Researcher: The target is small ribosomal subunit protein uS15 from Cyanophyceae: MALLQERKLEIFSEYQKHPTDTGSSDVQVALLTERVNQLTTHLKLHPKDFSSRRSLLKIIGQRKRLLAYVRNQDRAHYKQLIQSLGVRG
The starting nanobody, numbered sequentially along its chain, is: QVQLVESGGGLVQPGGSLRLSCAASGSISSFALMGWYRQAPGEQRESVASMIGGSFARYADSVKGRFTISRDNAKNTVALQMNSLKPEDTAVYYCHAKGWRGDRVVNYWGQGTQVTVSS

Backbone model:
Amino acid sequence: MALLQERKLEIFSEYQKHPTDTGSSDVQVALLTERVNQLTTHLKLHPKDFSSRRSLLKIIGQRKRLLAYVRNQDRAHYKQLIQSLGVRG
Amino acid sequence: QVQLVESGGGLVQPGGSLRLSCAASGSISSFALMGWYRQAPGEQRESVASMIGGSFARYADSVKGRFTISRDNAKNTVALQMNSLKPEDTAVYYCHAKGWRGDRVVNYWGQGTQVTVSS
Repeated sequence: MALLQERKLEIFSEYQKHPTDTGSSDVQVALLTERVNQLTTHLKLHPKDFSSRRSLLKIIGQRKRLLAYVRNQDRAHYKQLIQSLGVRG
Repeated sequence: QVQLVESGGGLVQPGGSLRLSCAASGSISSFALMGWYRQAPGEQRESVASMIGGSFARYADSVKGRFTISRDNAKNTVALQMNSLKPEDTAVYYCHAKGWRGDRVVNYWGQGTQVTVSS
């Protein structure tokens, strides 16, 4: 089972335990991107797994919101991050 | 089951250079982040450098311009080129990786490698 809403909250909560970690927003985007890649690959093999498809859509939405936050803080940083991860803005 | 193994530490004179390397072994395919922390005696462990993806590097202010992190995501390896070393760089350096194990985010740490900068 891919990321559920409950587990998305676990990711952010675990990350917020270390709010002074360097680049916590960047790491969160990277973790979400790895999960998107995993789910996308899974759905190519299991296209009727609708639960995983719903999770993928939720994760894409969460990453979009986090990327918007990053962009609003520092546009040059945002551009470097999305290039590094291969994310289409 | 995942192990991070550091190498390349040692004793070096001030102004010298060392290259640390870290390889991940085990059945995990990739990490969202790999990087380096260090801990000097009596101090808290601090982030030194990290790399997200294949090209996005971040550095502690104290090492900018002197240290360079590089990463091979296909091989799950990360290296730290340390130039212009100073006595205050003396510490145990730990490889760090962050990734998924099943549905959970996990941090992985190496055993540490000693770097000593002294005359």

Modeller: Every structure and outcome here is predicted, and none rests on binding measurements.

Researcher: How is binding affected by S55F with K98L in the nanobody?

Modeller: Positively, in the prediction, so both changes stay. In CDR2, Ser55 only grazes target Ser84, whereas phenylalanine lies against Gln83 and Ser84, with a backbone hydrogen bond to the latter. In CDR3, Leu98 loses target Val27 but keeps Leu31, plausibly a better neighbour for leucine than for charged lysine. Either change could be responsible.

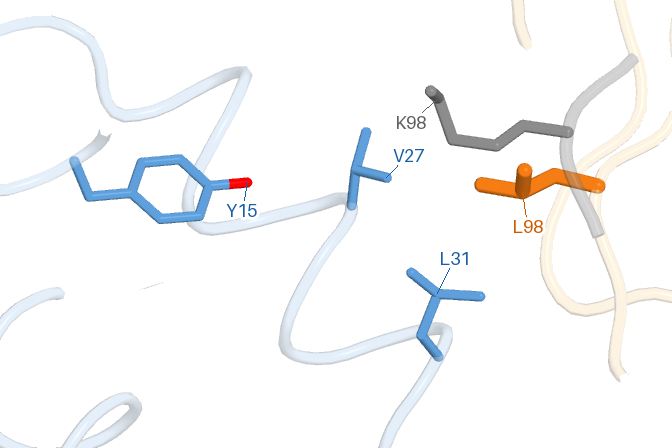
K98L beside target Tyr15, Val27 and Leu31, with the old side chain gray, the new one orange and the target's residues blue. The close-ups each come from a single predicted structure, whose polar contacts are dashed; a bond that most other predictions lack is treated as absent in the text.

Researcher: Judge the W100F, G102D mutant: does binding drop?

Modeller: Yes, predicted binding drops sharply, and no reliable pose emerges. In CDR3, Trp100 normally touches target Leu31, Glu34, Arg35 and Gln38 and hydrogen-bonds to Leu31's backbone, which phenylalanine's ring cannot do. Gly102's backbone bond to target Arg35 may suffer too.

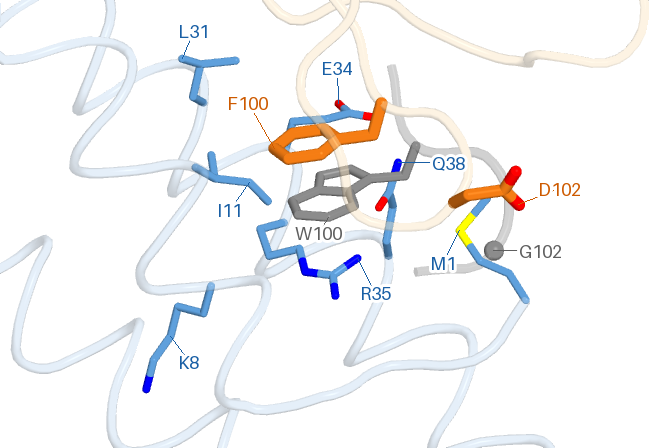
W100F and G102D near target Leu31, Glu34, Arg35 and Gln38.

Researcher: Is A32L with L98T worth it?

Modeller: Probably not; a steep fall is predicted, with no dependable placement. Ala32 in CDR1 sits against target Ala30 and Leu31, where leucine may not fit. Threonine at 98 would offer Leu31 less nonpolar surface.

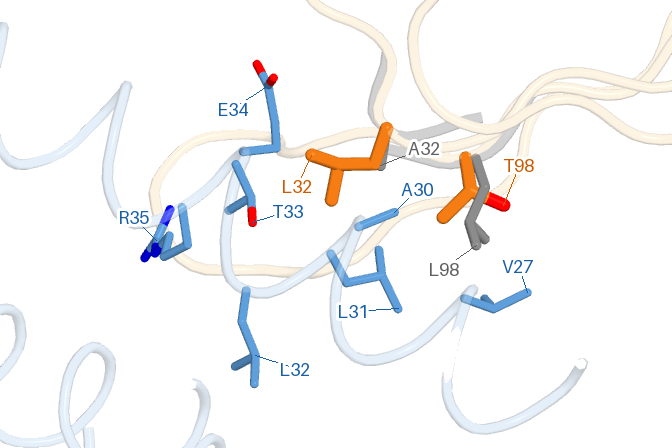
A32L and L98T laid onto the earlier pose, near target Ala30 and Leu31.

Researcher: What do S30G and G54K do to binding?

Modeller: They improve it in the model, giving a new best design so far. Gly30 gives up serine's hydrogen bond to target Glu34, and Lys54 keeps glycine's backbone bonds to target Ser84, so neither site explains the gain. Elsewhere, binder Ser29 gains a hydrogen bond to target Gln38, while binder Tyr37 and Leu98 reach target Thr20 and Thr22.

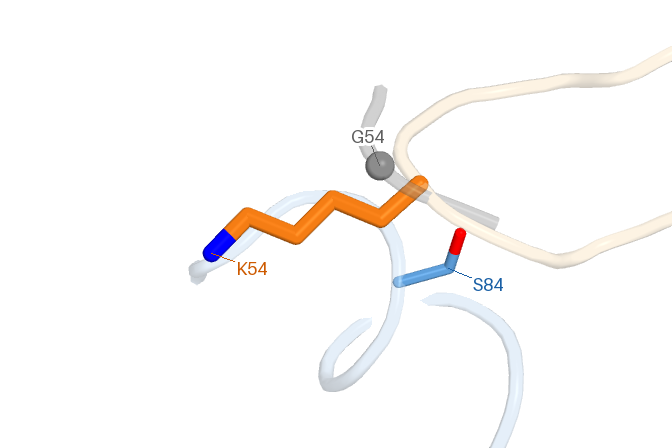
G54K beside target Ser84.

Researcher: Does binding drop with F56Y and R104G?

Modeller: Yes, heavily in the prediction, which cannot settle on a pose. Phe56 in CDR2 nestles among target Asp26, His77, Gln80 and Leu81, where an added hydroxyl may be hard to accommodate. Binder Arg104 has no lasting contact to lose, though glycine could loosen CDR3.

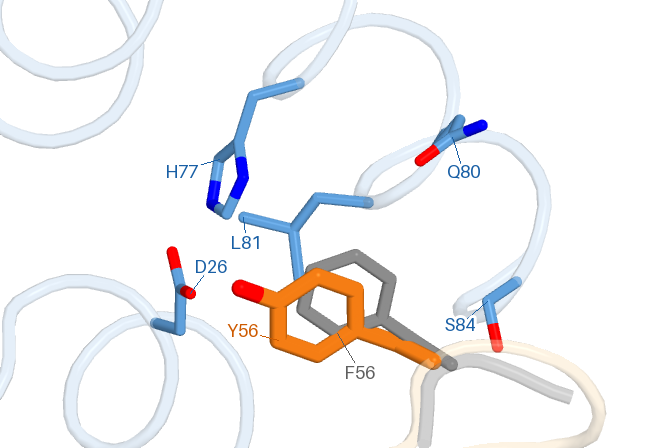
F56Y laid onto the earlier pose, among target Asp26, His77, Gln80 and Leu81.

Researcher: Would G102D with V105S pay off?

Modeller: Probably not; binding is predicted to fall. Asp102 loses glycine's backbone bond to target Arg35 and forms no lasting salt bridge in return. Val105 touches target Tyr15 and Leu31, but the smaller, polar serine keeps only Leu31.

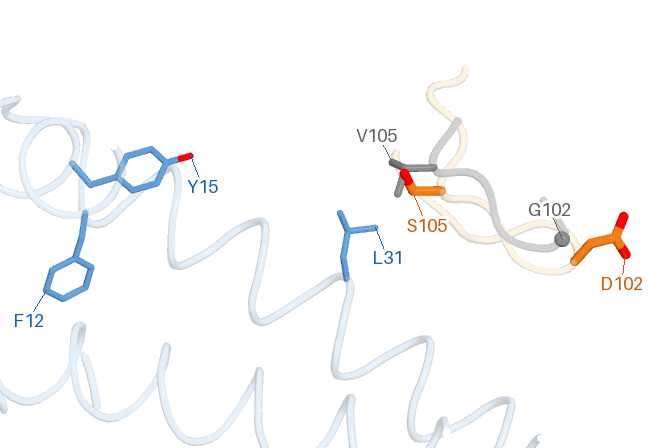
V105S and G102D, with target Phe12, Tyr15 and Leu31.

Researcher: How is binding affected by G53Q and F55N?

Modeller: Negatively, the model says. Gln53 reaches target Leu85, which glycine only brushes, but binder Ile52 loses Leu85 and Val27, and Lys54 loses its bond to the target's Ser84 backbone. Asn55 also lets go of target Gln83. A side chain at 53 may crowd the loop.

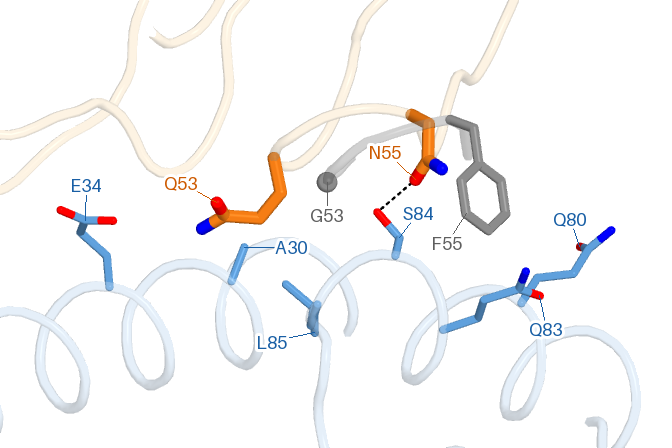
F55N and G53Q near target Gln83, Ser84 and Leu85.

Researcher: Judge F56L with L98W: does binding drop?

Modeller: Yes, a drop is predicted. Leu56 keeps most of phenylalanine's neighbours but loses target Asp26. Trp98 trades target Thr22 for Tyr15 and Val27, and the pose moves, perhaps to fit its bulk. Binder Ala32 loses target Leu31, and Ser29 its bond to Gln38.

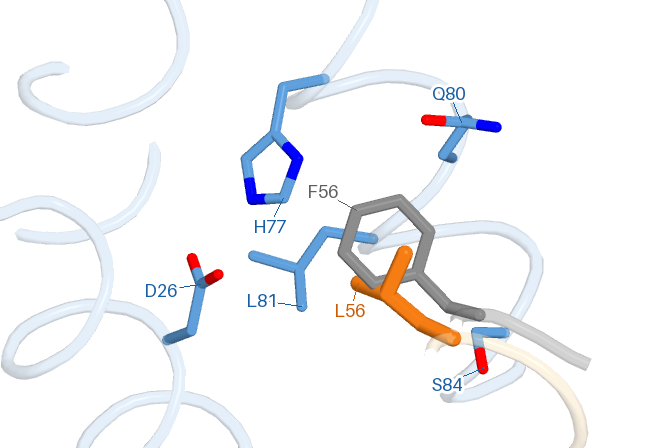
F56L among target Asp26, His77, Gln80 and Leu81.

Researcher: Is F31E with G53Q worth making?

Modeller: Probably not; predicted binding is far weaker, without a trustworthy pose. Binder Phe31 just skims target Glu34, so glutamate there could bring like charges together. Gln53 may again crowd CDR2.

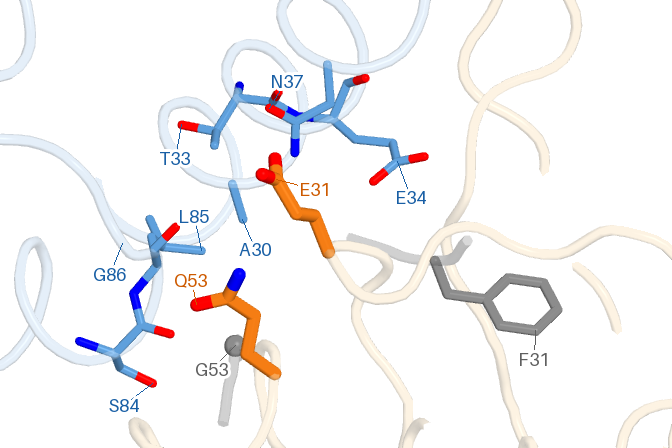
F31E and G53Q laid onto the earlier pose, near target Glu34, Ser84 and Leu85.

Researcher: How does binding respond to S29Y with F56L?

Modeller: Positively, in the prediction, and this becomes the best design so far. Tyr29 in CDR1 swaps serine's hydrogen bonds to target Glu34 and Gln38 for packing against Gln38, while binder Gly30's backbone picks up Glu34. Leu56 keeps target His77 and Leu81 but releases Asp26 and Gln80, and neighbouring Phe55 takes over Gln80. Since F56L also appears in a weaker mutant, its partner change seems to matter.

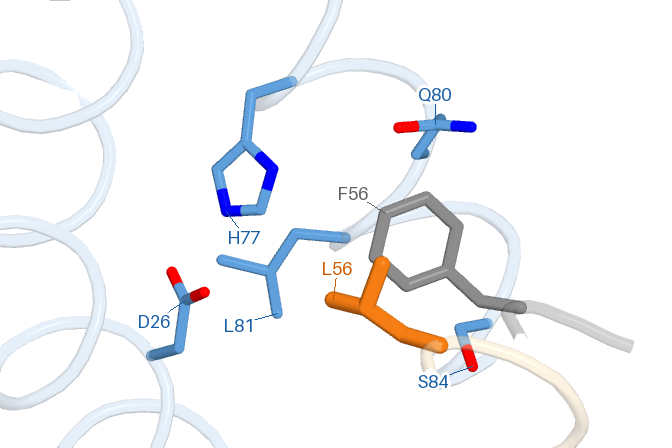
F56L with target His77, Gln80, Leu81 and Ser84.

Researcher: Does binding drop in the L56E, R58K mutant?

Modeller: Yes, it is predicted to plunge. Glu56 loses leucine's contacts with target His77 and Leu81 and sits near Asp26, which probably repels it. Lys58 hardly reaches target Gly23, where arginine rests.

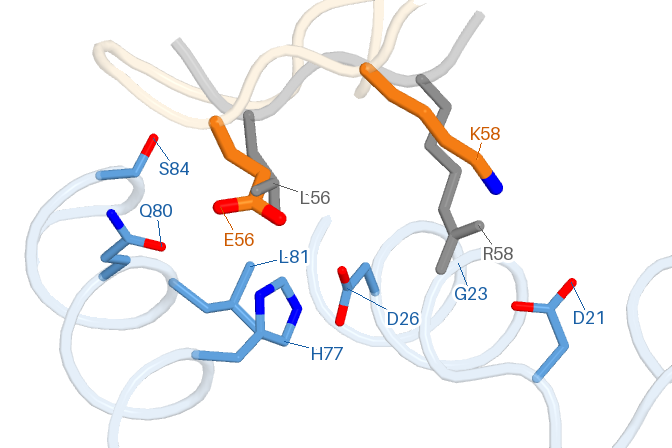
L56E and R58K near target Gly23, Asp26, His77 and Leu81.

Researcher: Are L56S and V105M worth having?

Modeller: Probably not; a large loss is predicted, and the placement is uncertain. Serine is likely too small and polar to replace Leu56 against target His77 and Leu81. Methionine may overfill Val105's spot, now beside target Ile11 and Leu31.

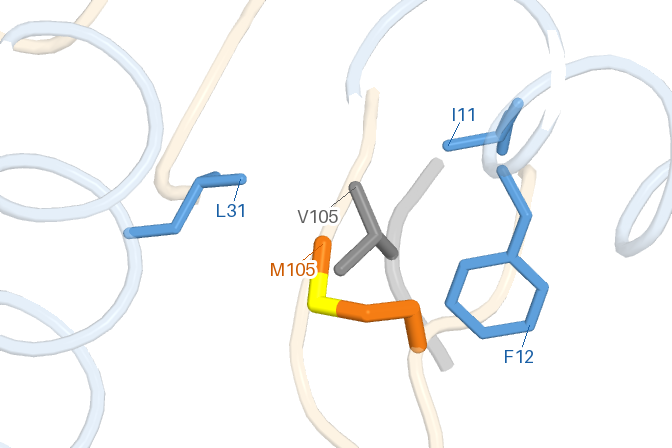
V105M near target Ile11, Phe12 and Leu31.

Researcher: How is binding affected by D103G and V105I?

Modeller: Negatively, by prediction. Gly103 removes aspartate's salt bridge with target Arg35, and binder Gly102's bond to that arginine goes too. Ile105 keeps target Leu31 but exchanges Ile11 for Phe12 as the pose moves.

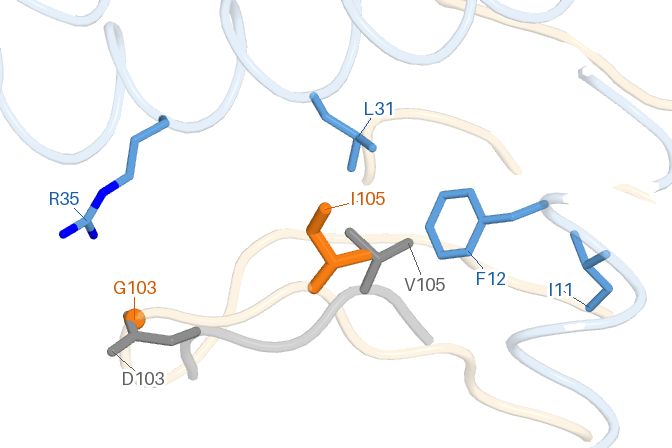
V105I and D103G near target Ile11, Phe12, Leu31 and Arg35.

Researcher: Judge G30P with F55R: does binding drop?

Modeller: Yes, modelled binding drops a long way. Proline has no backbone NH to donate, and Gly30's bond to target Glu34 disappears. Arg55 keeps target Gln83 and Ser84 but loses Gln80. New polar contacts elsewhere, including a salt bridge from binder Arg58 to target Asp26, apparently fail to compensate.

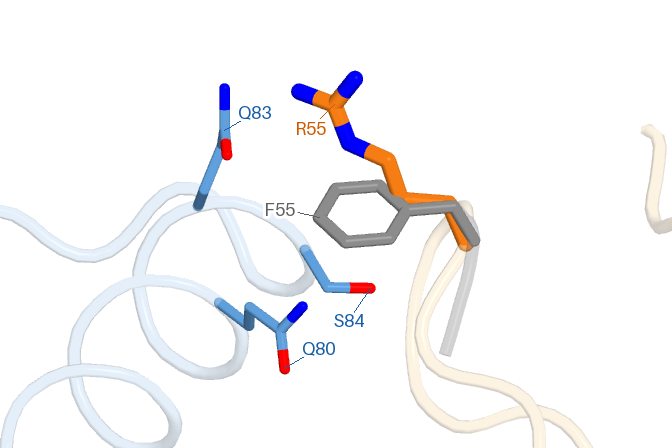
F55R beside target Gln80, Gln83 and Ser84.

Researcher: Is I52Y with W100Y worthwhile?

Modeller: Probably not; much weaker binding is expected. Tyr52 keeps target Asp26 and Val27 but loses isoleucine's contact with Leu85. Tyr100 loses tryptophan's reach to target Gln38 and its bond to Leu31's backbone, and the binder shifts. An aromatic ring alone may not suffice at 100.

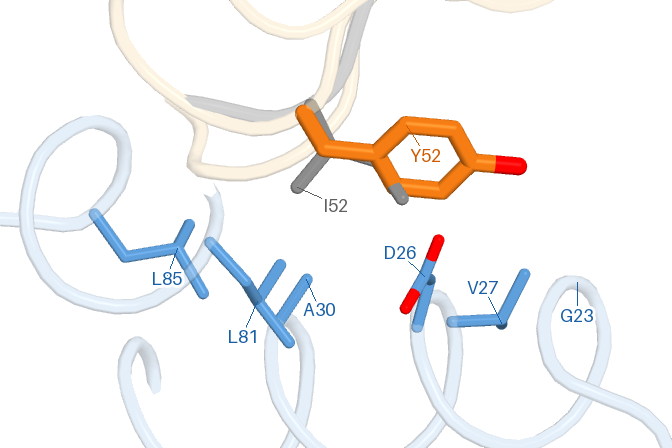
I52Y near target Asp26, Val27 and Leu85.

Researcher: What happens to binding with G53V and F55S?

Modeller: It weakens in the model. Val53 touches target Leu85, but as with glutamine, binder Ile52 loses that contact, and Lys54's bonds to target Ser84 vanish. Ser55 gives up phenylalanine's contacts with target Gln80 and Gln83 and scarcely meets Ser84.

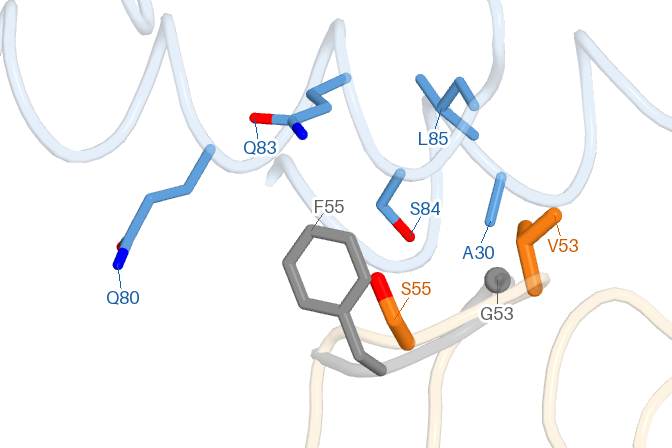
F55S and G53V near target Gln80, Gln83, Ser84 and Leu85.

Researcher: Does L33Y with L98R make binding drop?

Modeller: Yes, steeply in the prediction. Tyr33 in CDR1 meets target Val27 instead of Tyr15, and Arg98 puts a charge against nonpolar target Val27 and Leu31. The binder shifts, perhaps under the added bulk, losing contacts at its Gly30, Ile52 and Phe55.

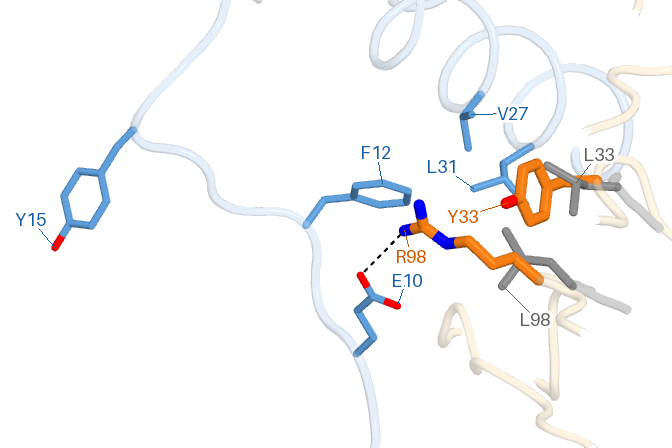
L98R and L33Y near target Tyr15, Val27 and Leu31.

Researcher: Is L56T with W100E worth it?

Modeller: Probably not; predicted binding falls sharply, with no credible pose. Threonine offers target His77 and Leu81 less nonpolar surface than leucine does. Glu100 removes the large ring against target Leu31 and could repel Glu34.

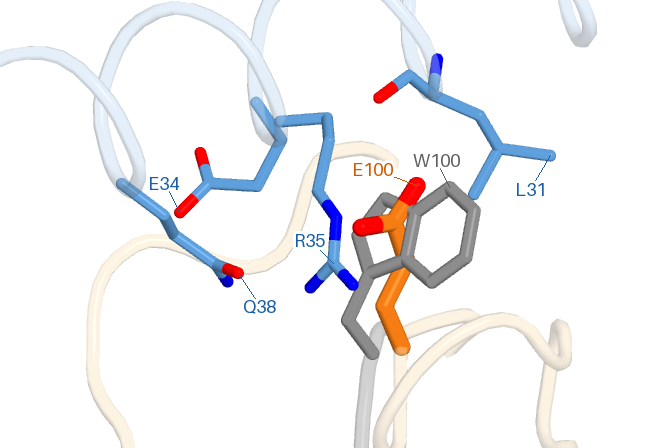
W100E laid onto the earlier pose, near target Leu31, Glu34, Arg35 and Gln38.

Researcher: Which design is best overall?

Modeller: The one carrying S29Y, S30G, G54K, S55F, F56L and K98L, predicted to bind far better than the start, with a confidently modelled interface: QVQLVESGGGLVQPGGSLRLSCAASGSIYGFALMGWYRQAPGEQRESVASMIGKFLARYADSVKGRFTISRDNAKNTVALQMNSLKPEDTAVYYCHALGWRGDRVVNYWGQGTQVTVSS

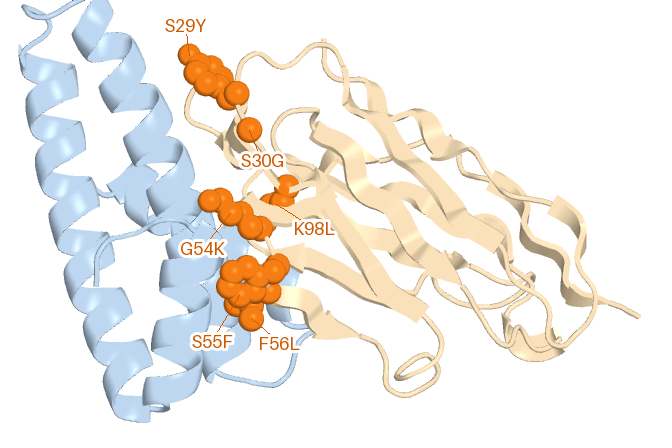
The final complex, with the target pale blue, the binder pale orange and side chains that differ from the start as orange spheres.

Researcher: What does this target want from a binder?

Modeller: The predictions favor nonpolar packing against its helices, edged with hydrogen bonds, though paired changes make each position's role an inference.

Around target Leu31, they favor small Ala32, medium-sized Leu98 and Val105, and Trp100 with its hydrogen-bonding ring. Gly102 and acidic Asp103 engage target Arg35, while Gly30's backbone and aromatic Tyr29 meet target Glu34 and Gln38.

Around target Ser84, they favor CDR2's backbone hydrogen bonds, with Ile52 against target Leu85, glycine at 53, phenylalanine at 55, and leucine or phenylalanine at 56 against target His77 and Leu81.

They argue against polar side chains at 56, replacing Trp100, proline at 30, extra bulk at 32, 53 or 98, and acidic residues facing target Asp26 or Glu34.